Client: The target is the FeS cluster biogenesis domain-containing protein from Takahashivirus.

Target sequence: MKTTITAEELVQAYKKTGIKPINKVYVNPVINCGCALSVLSINNSNGNLSLSKINAIRDTEELEKIFRDKIGLDPSYNIDAFMDGFDCIMSGKMDTKEWNEGYKCANIVKEEFSINDLSQGV

Starting minibinder: MSEKERLELIGRIKENLGFIINNIKLVAKHEGVNLTEAQIEEAVDLVTKKMLKSGSMRILIADIQEVIEEIKAQ

Backbone model:
């Protein structure tokens, strides 16, 4: 099971799916945007998951279980820390490996896709 | 969620109100709904309550869609 999320695999997932990067939301199907975990999950779903299907799931614990399953994350992987890093939330989780992976992913995705404001998807 | 975590979440929501407002306006525009400034303030309050209940700064656009439908029904 995976203990690391790399910026390279995330960039490839965005390219393969054609979904645009966004943070601070899980998905925005209105503008074809998805967060890192949403796009990785969709990319690994063999067509069984979409932005609209994720948007219909209102339970955040259920979403995290789906993300862990589809990405293949180890049970010890701190999903919340990764997402705080990807959302660029400067919190007490900043010392964790997962926060720093998320933060690195956010910065590299911004560069790769020439995004000025990741929270707006543009 | 602990009281400390709740207070931290409230603080983060306050720091990100512009982001929440912009997403409400985006969804409303897409749905062809004209919200007054008072209705936008109400929508922010309702979305904030959903975020506090879930314990997350991350929202689903479905929650915003639901809030806009609730406001329209008034």
């Amino acid at each position: 099971m995976k203990t690391t999320i790399t910026a390279e695999e995330l960039v490839q997932a965005y390219k393969k799916t054609g979904i645009k990067p966004i943070n601070k939301v899980y998905v925005n199907p209105v503008i074809n945007c998805g967060c890192a975990l949403s796009v990785l999950s969709i990319n690994n779903s063999n067509g069984n998951l979409s932005l609209s299907k994720i948007n219909a799931i209102r339970d955040t614990e259920e979403l995290e279980k789906i993300f862990r399953d589809k990405i293949g994350l180890d049970p010890s992987y701190n999903i919340d820390a990764f997402m705080d890093g990807f959302d660029c939330i400067m919190s007490g989780k900043m010392d964790t490996k997962e926060w720093n992976e998320g933060y690195k992913c956010a910065n590299i995705v911004k560069e790769e896709f020439s995004i000025n404001d990741l929270s707006q998807g543009v | 969620m602990s009281e400390k975590e709740r207070l931290e979440l409230i603080g983060r929501i306050k720091e990100n109100l512009g982001f929440i407002i912009n997403n409400i306006k985006l969804v409303a525009k897409h749905e062809g709904v004209n919200l007054t400034e008072a209705q936008i303030e109400e929508a922010v309050d309702l979305v904030t309550k959903k975020m506090l209940k879930s314990g997350s700064m991350r929202i689903l656009i479905a929650d915003i869609q639901e809030v806009i439908e609730e406001i329209k029904a008034q």

Consultant: The structures and binding effects here may be plausible, but all are computed rather than measured.

Client: Say we put E42Q into the binder. Gain, loss, or no real change in binding?

Consultant: No real change is predicted. Neither glutamate nor glutamine makes lasting target contact from this spot on helix 2, so the charge seems dispensable. The starting design remains the reference, our best so far.

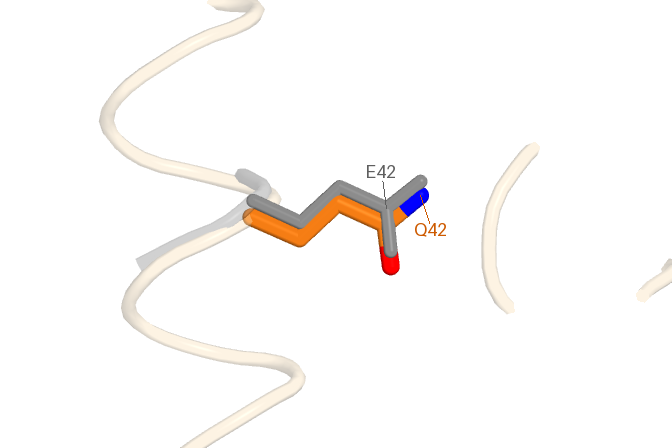
E42Q, with the old side chain gray and the new one orange; target residues, otherwise blue, are too distant to appear. In every panel, a dashed line is a polar contact in that particular model; only those that persist from model to model count as bonds in the text.

Client: Does I61V strengthen the binder's hold?

Consultant: No, predicted binding gets weaker. I61, on helix 3, rests against target N28 and P29. With valine, the binder cannot be placed reliably, suggesting that the extra carbon matters for the fit.

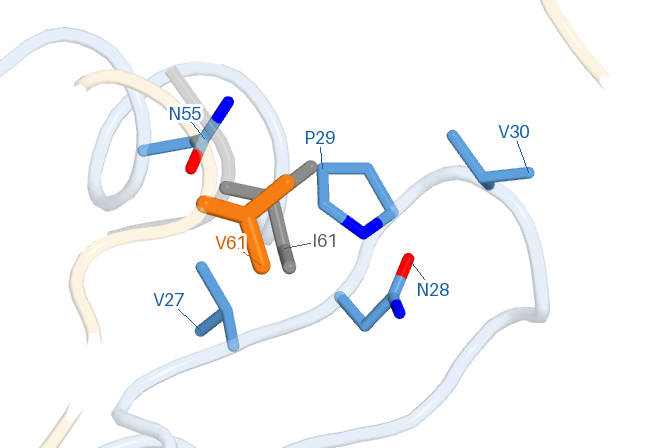
I61V beside target N28 and P29.

Client: Does H30F improve binding?

Consultant: No, it's predicted to be roughly neutral. Either ring on helix 1 lies against target V30, so histidine's nitrogens appear unnecessary. Elsewhere, target R58 loses contact with binder L60 and has the like-charged binder K50 nearby.

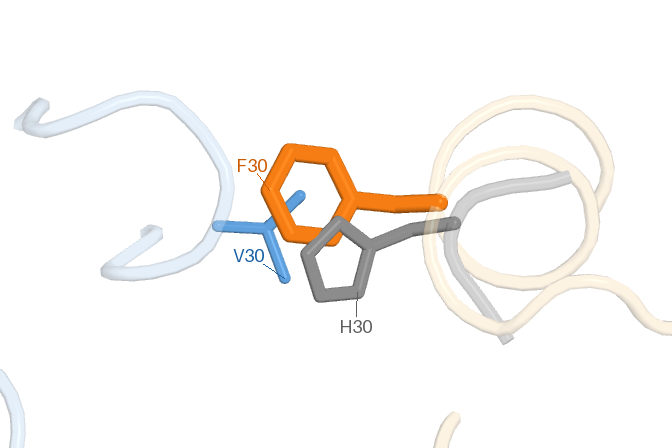
H30F beside target V30.

Client: Would I61R count as an affinity-maturing change?

Consultant: No, it sharply erodes predicted affinity, leaving no dependable binding arrangement. Taken with valine, this suggests that the patch at target N28 and P29 suits an isoleucine-sized hydrophobic group better than a shorter or a long, charged one.

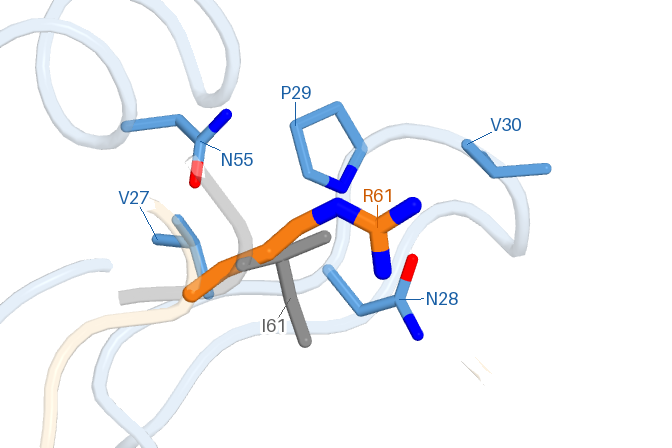
I61R beside target N28 and P29.

Client: How does the A62E variant bind compared with the reference?

Consultant: Far more weakly, by prediction. A62, on helix 3, nestles against target N55 and R58, with a backbone hydrogen bond to N55. Glutamate may be too bulky there, though its complex is too uncertain to tell.

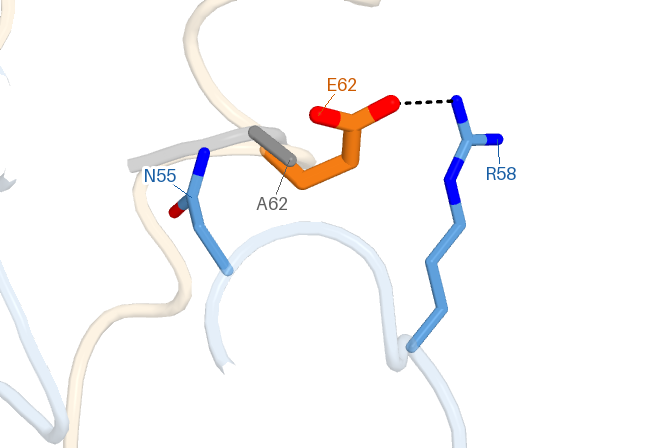
A62E beside target N55 and R58.

Client: Say we introduce N16Q. Gain, loss, or no real change?

Consultant: A predicted gain, making this the new reference. N16, on helix 1, hydrogen-bonds to target K24, whereas the longer glutamine has no consistent partner at this step. The contacts don't explain the improvement.

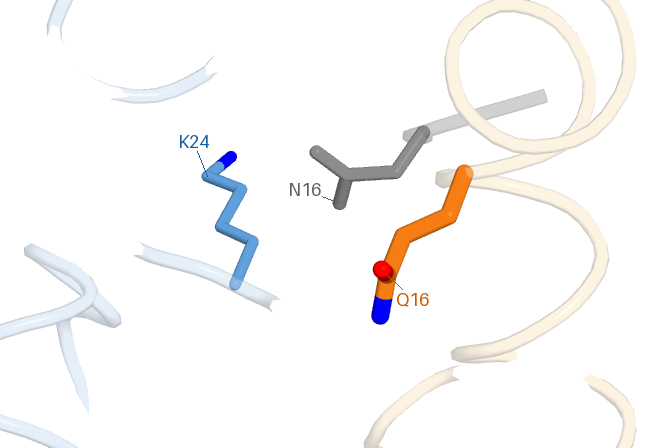
N16Q beside target K24.

Client: Does F19Q strengthen the hold on the target?

Consultant: No, modelled binding weakens. F19, on helix 1, covers target K24, V25 and S119; glutamine keeps only K24. Binder R12 picks up target D84 and I89, and binder I59 meets V25, but these apparently cannot replace the broad, nonpolar ring.

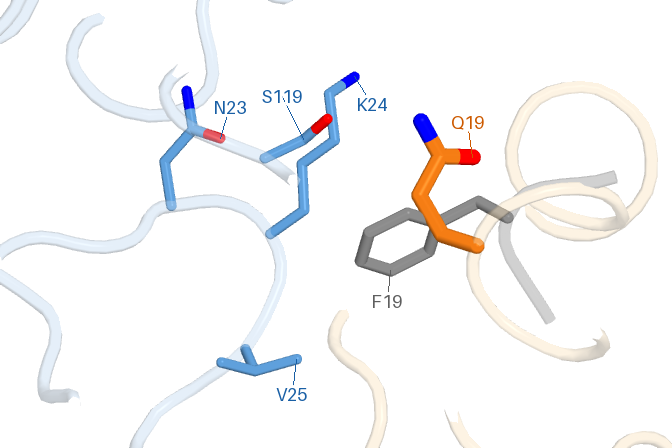
F19Q beside target K24, V25 and S119.

Client: Does L60V improve binding?

Consultant: No, it makes predicted binding worse. L60, on helix 3, leans on target Y26 and R58. Valine only grazes target N55, probably lacking leucine's reach. A new backbone hydrogen bond between binder I59 and target K24 doesn't compensate.

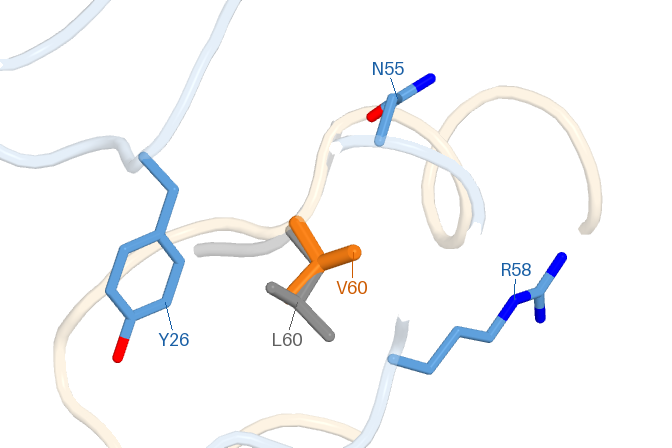
L60V beside target Y26, N55 and R58.

Client: Would H30N mature affinity?

Consultant: No, computed affinity falls. Asparagine still touches target V30, and binder I59 gains a backbone bond to target K24. Since phenylalanine is tolerated, a ring may cover that valine better than a small amide does.

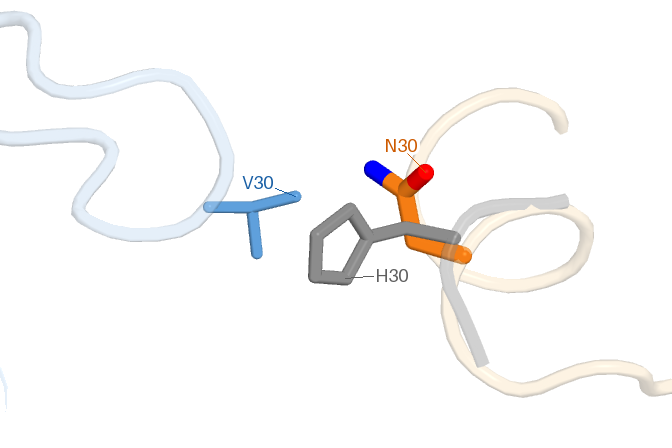
H30N beside target V30.

Client: How does F19M compare with the reference?

Consultant: It's expected to bind more weakly. Methionine retains target K24 and S119 but loses V25, although binder I59 gains contacts with K24 and V25. Being hydrophobic seems insufficient without phenylalanine's flat shape.

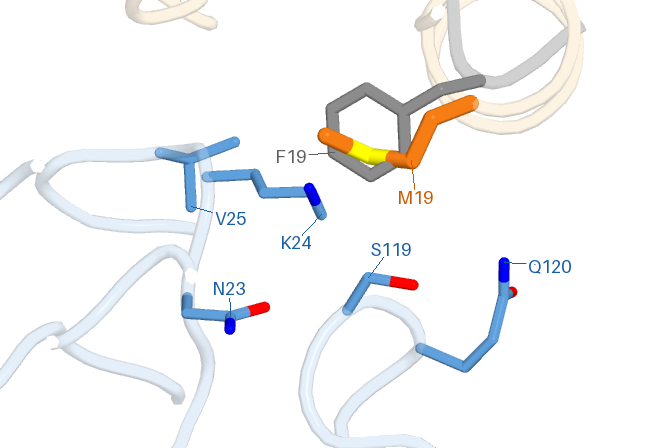
F19M beside target K24, V25 and S119.

Client: Suppose we make N22D. Gain, loss, or no real change?

Consultant: A predicted gain, so it joins N16Q in the reference. On helix 1, asparagine has no regular partner, and aspartate just brushes target Q120. The benefit may be indirect: binder R12 gains a salt bridge to target D84, and binder R58 a hydrogen bond to the backbone of target M83.

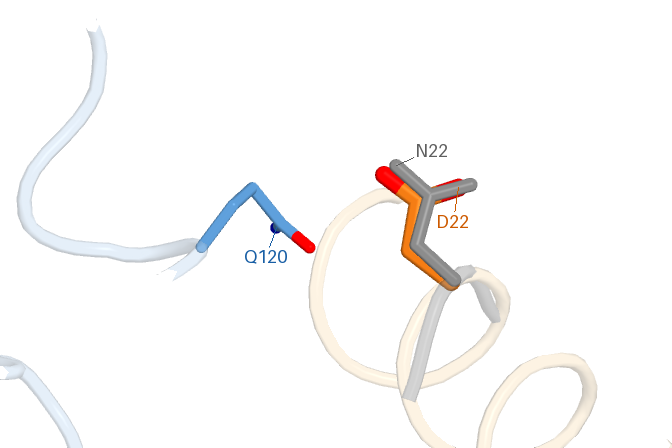
N22D beside target Q120.

Client: With D22 in place, does F19M strengthen the hold?

Consultant: No, predicted binding gets much weaker. Of the ring's partners, methionine keeps only target K24. Binder N23 gains a hydrogen bond to target N28, but binder R58 loses its bond to target M83, and binder I61 leaves target V25. The ring may help seat its neighbours.

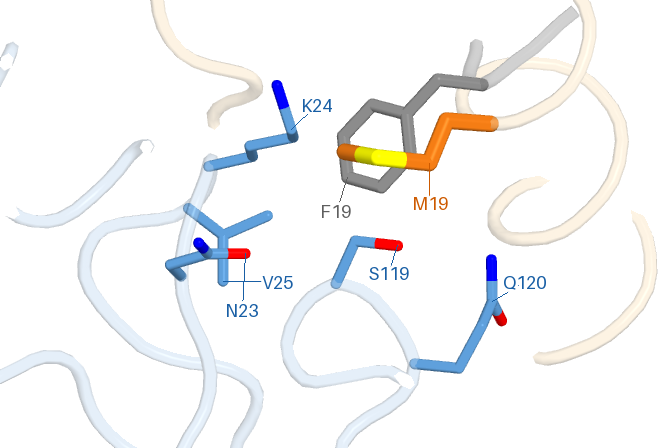
F19M beside target K24, V25, S119 and Q120.

Client: Does S56T improve binding?

Consultant: No, it makes modelled binding far worse. This loop serine skims target T60; threonine skims target Y26 too. The salt bridge from binder R12 to target D84 disappears, as does binder I61's contact with target V25. Perhaps the branched side chain shifts the loop.

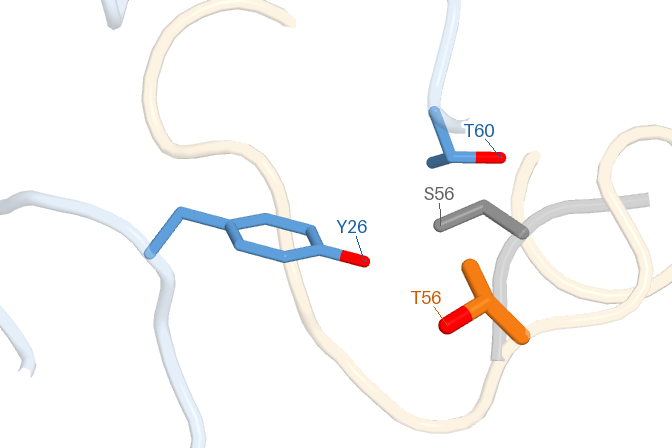
S56T beside target Y26 and T60.

Client: Would H30Q be affinity-maturing?

Consultant: No, predicted affinity drops steeply. Glutamine still meets target V30, but binder L26 loses target I31 and binder R12 loses target D84, while binder I59 and L60 gain contacts. Again, an amide seems a poor substitute for a ring.

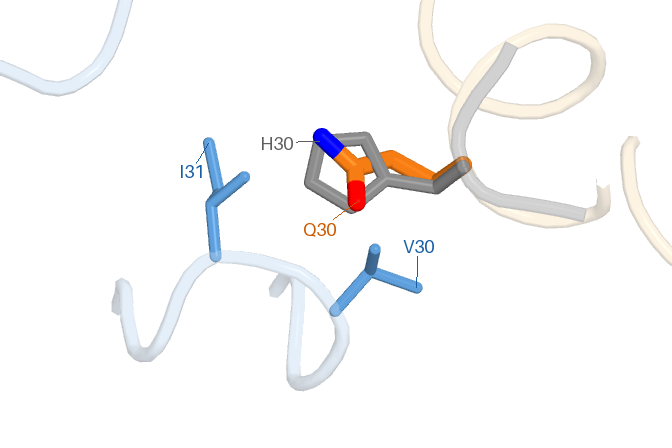
H30Q beside target V30 and I31.

Client: Describe how Q65E binds relative to the reference.

Consultant: Much more weakly in the predictions, with no trustworthy placement. Q65, on helix 3, hydrogen-bonds to target N55. Glutamate has a similar shape, but adds a charge and cannot donate a hydrogen bond; either could be responsible.

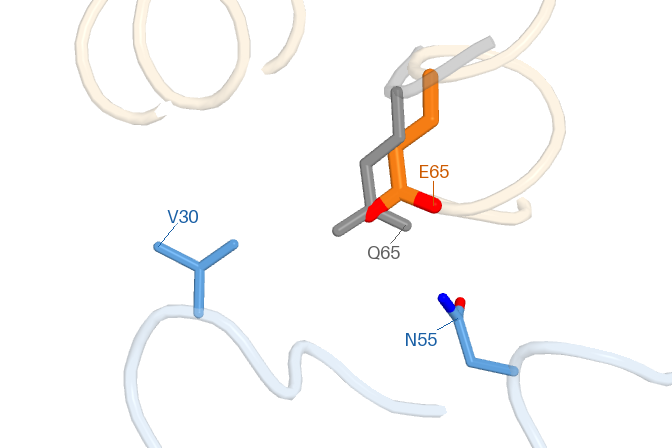
Q65E beside target V30 and N55.

Client: Say we build in I59N. Gain, loss, or no real change?

Consultant: A large predicted gain, carried into the reference. The loop isoleucine only grazes target K24 and V25. Asparagine settles against target Y26 and R58 and hydrogen-bonds to the latter's backbone, which isoleucine's side chain cannot do. That plausibly anchors the loop.

Elsewhere, binder N23, L26 and R58 gain target N28, V30 and V25, respectively. Binder R12 loses its bridge to target D84, and binder L60 gives up the two partners N59 now holds.

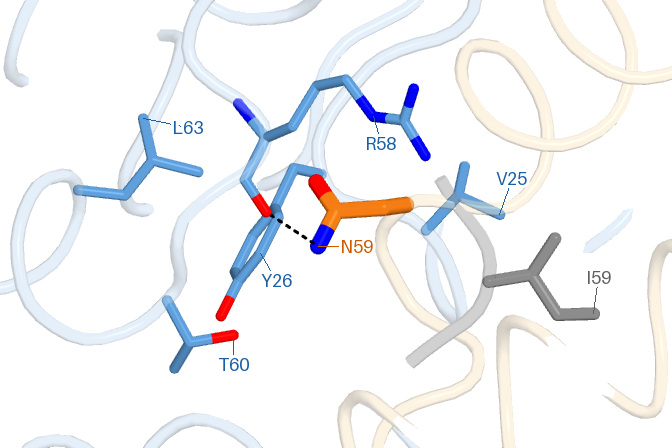
I59N beside target V25, Y26 and R58.

Client: Does K50L strengthen the hold?

Consultant: No, predicted binding stays roughly where it is, and the change isn't kept. K50, on helix 2, has no persistent target contact, and leucine only brushes target R58, probably burying too little surface to matter.

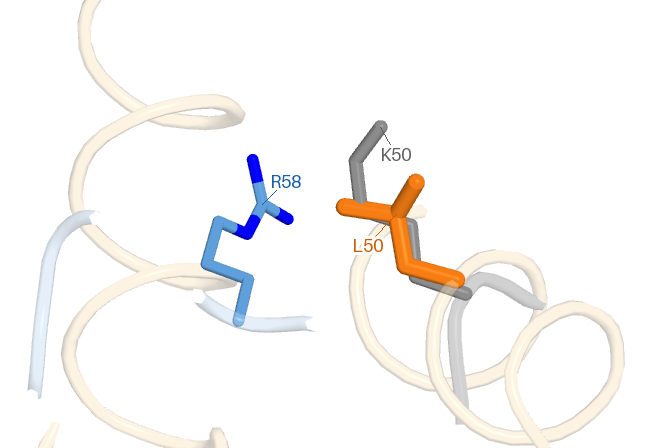
K50L beside target R58.

Client: Which design comes out best?

Consultant: The one carrying N16Q, N22D and I59N. It has a confidently modelled interface and is predicted to bind far better than the start.

Its sequence: MSEKERLELIGRIKEQLGFIIDNIKLVAKHEGVNLTEAQIEEAVDLVTKKMLKSGSMRNLIADIQEVIEEIKAQ

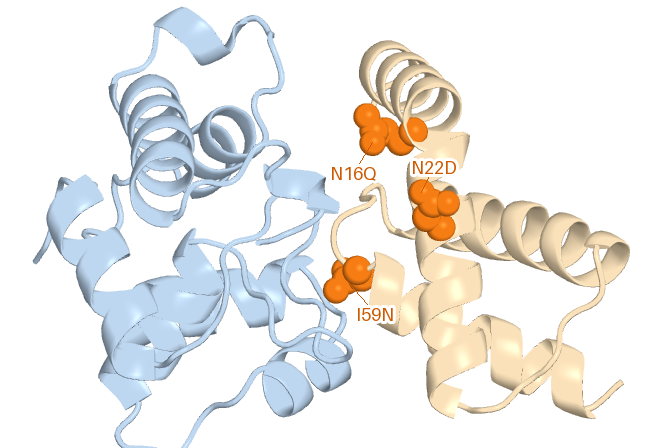
The final complex, with the target pale blue, the binder pale orange, and N16Q, N22D and I59N as orange spheres.

Client: So what does this target want from a binder?

Consultant: The predictions favor well-fitted nonpolar groups along the target's K24 to I31 loop: from the binder, an aromatic F19, leucines at 26 and 60, isoleucine at 61 and a ring at 30.

Around these, they favor matched polar partners. Binder N59 bonds to the target's backbone, and binder R58 pairs with target D84 and D87. Binder D63 and E66 pair with target R58, although no step tests those charged positions. A small A62 and a neutral Q65 on the binder engage target N55. Binder Q16 and D22 also help, for less evident reasons.

In the binder, the predictions argue against valine at 60 or 61, arginine at 61, glutamate at 62 or 65, threonine at 56, amides at 30, and trading the F19 ring for a flexible chain.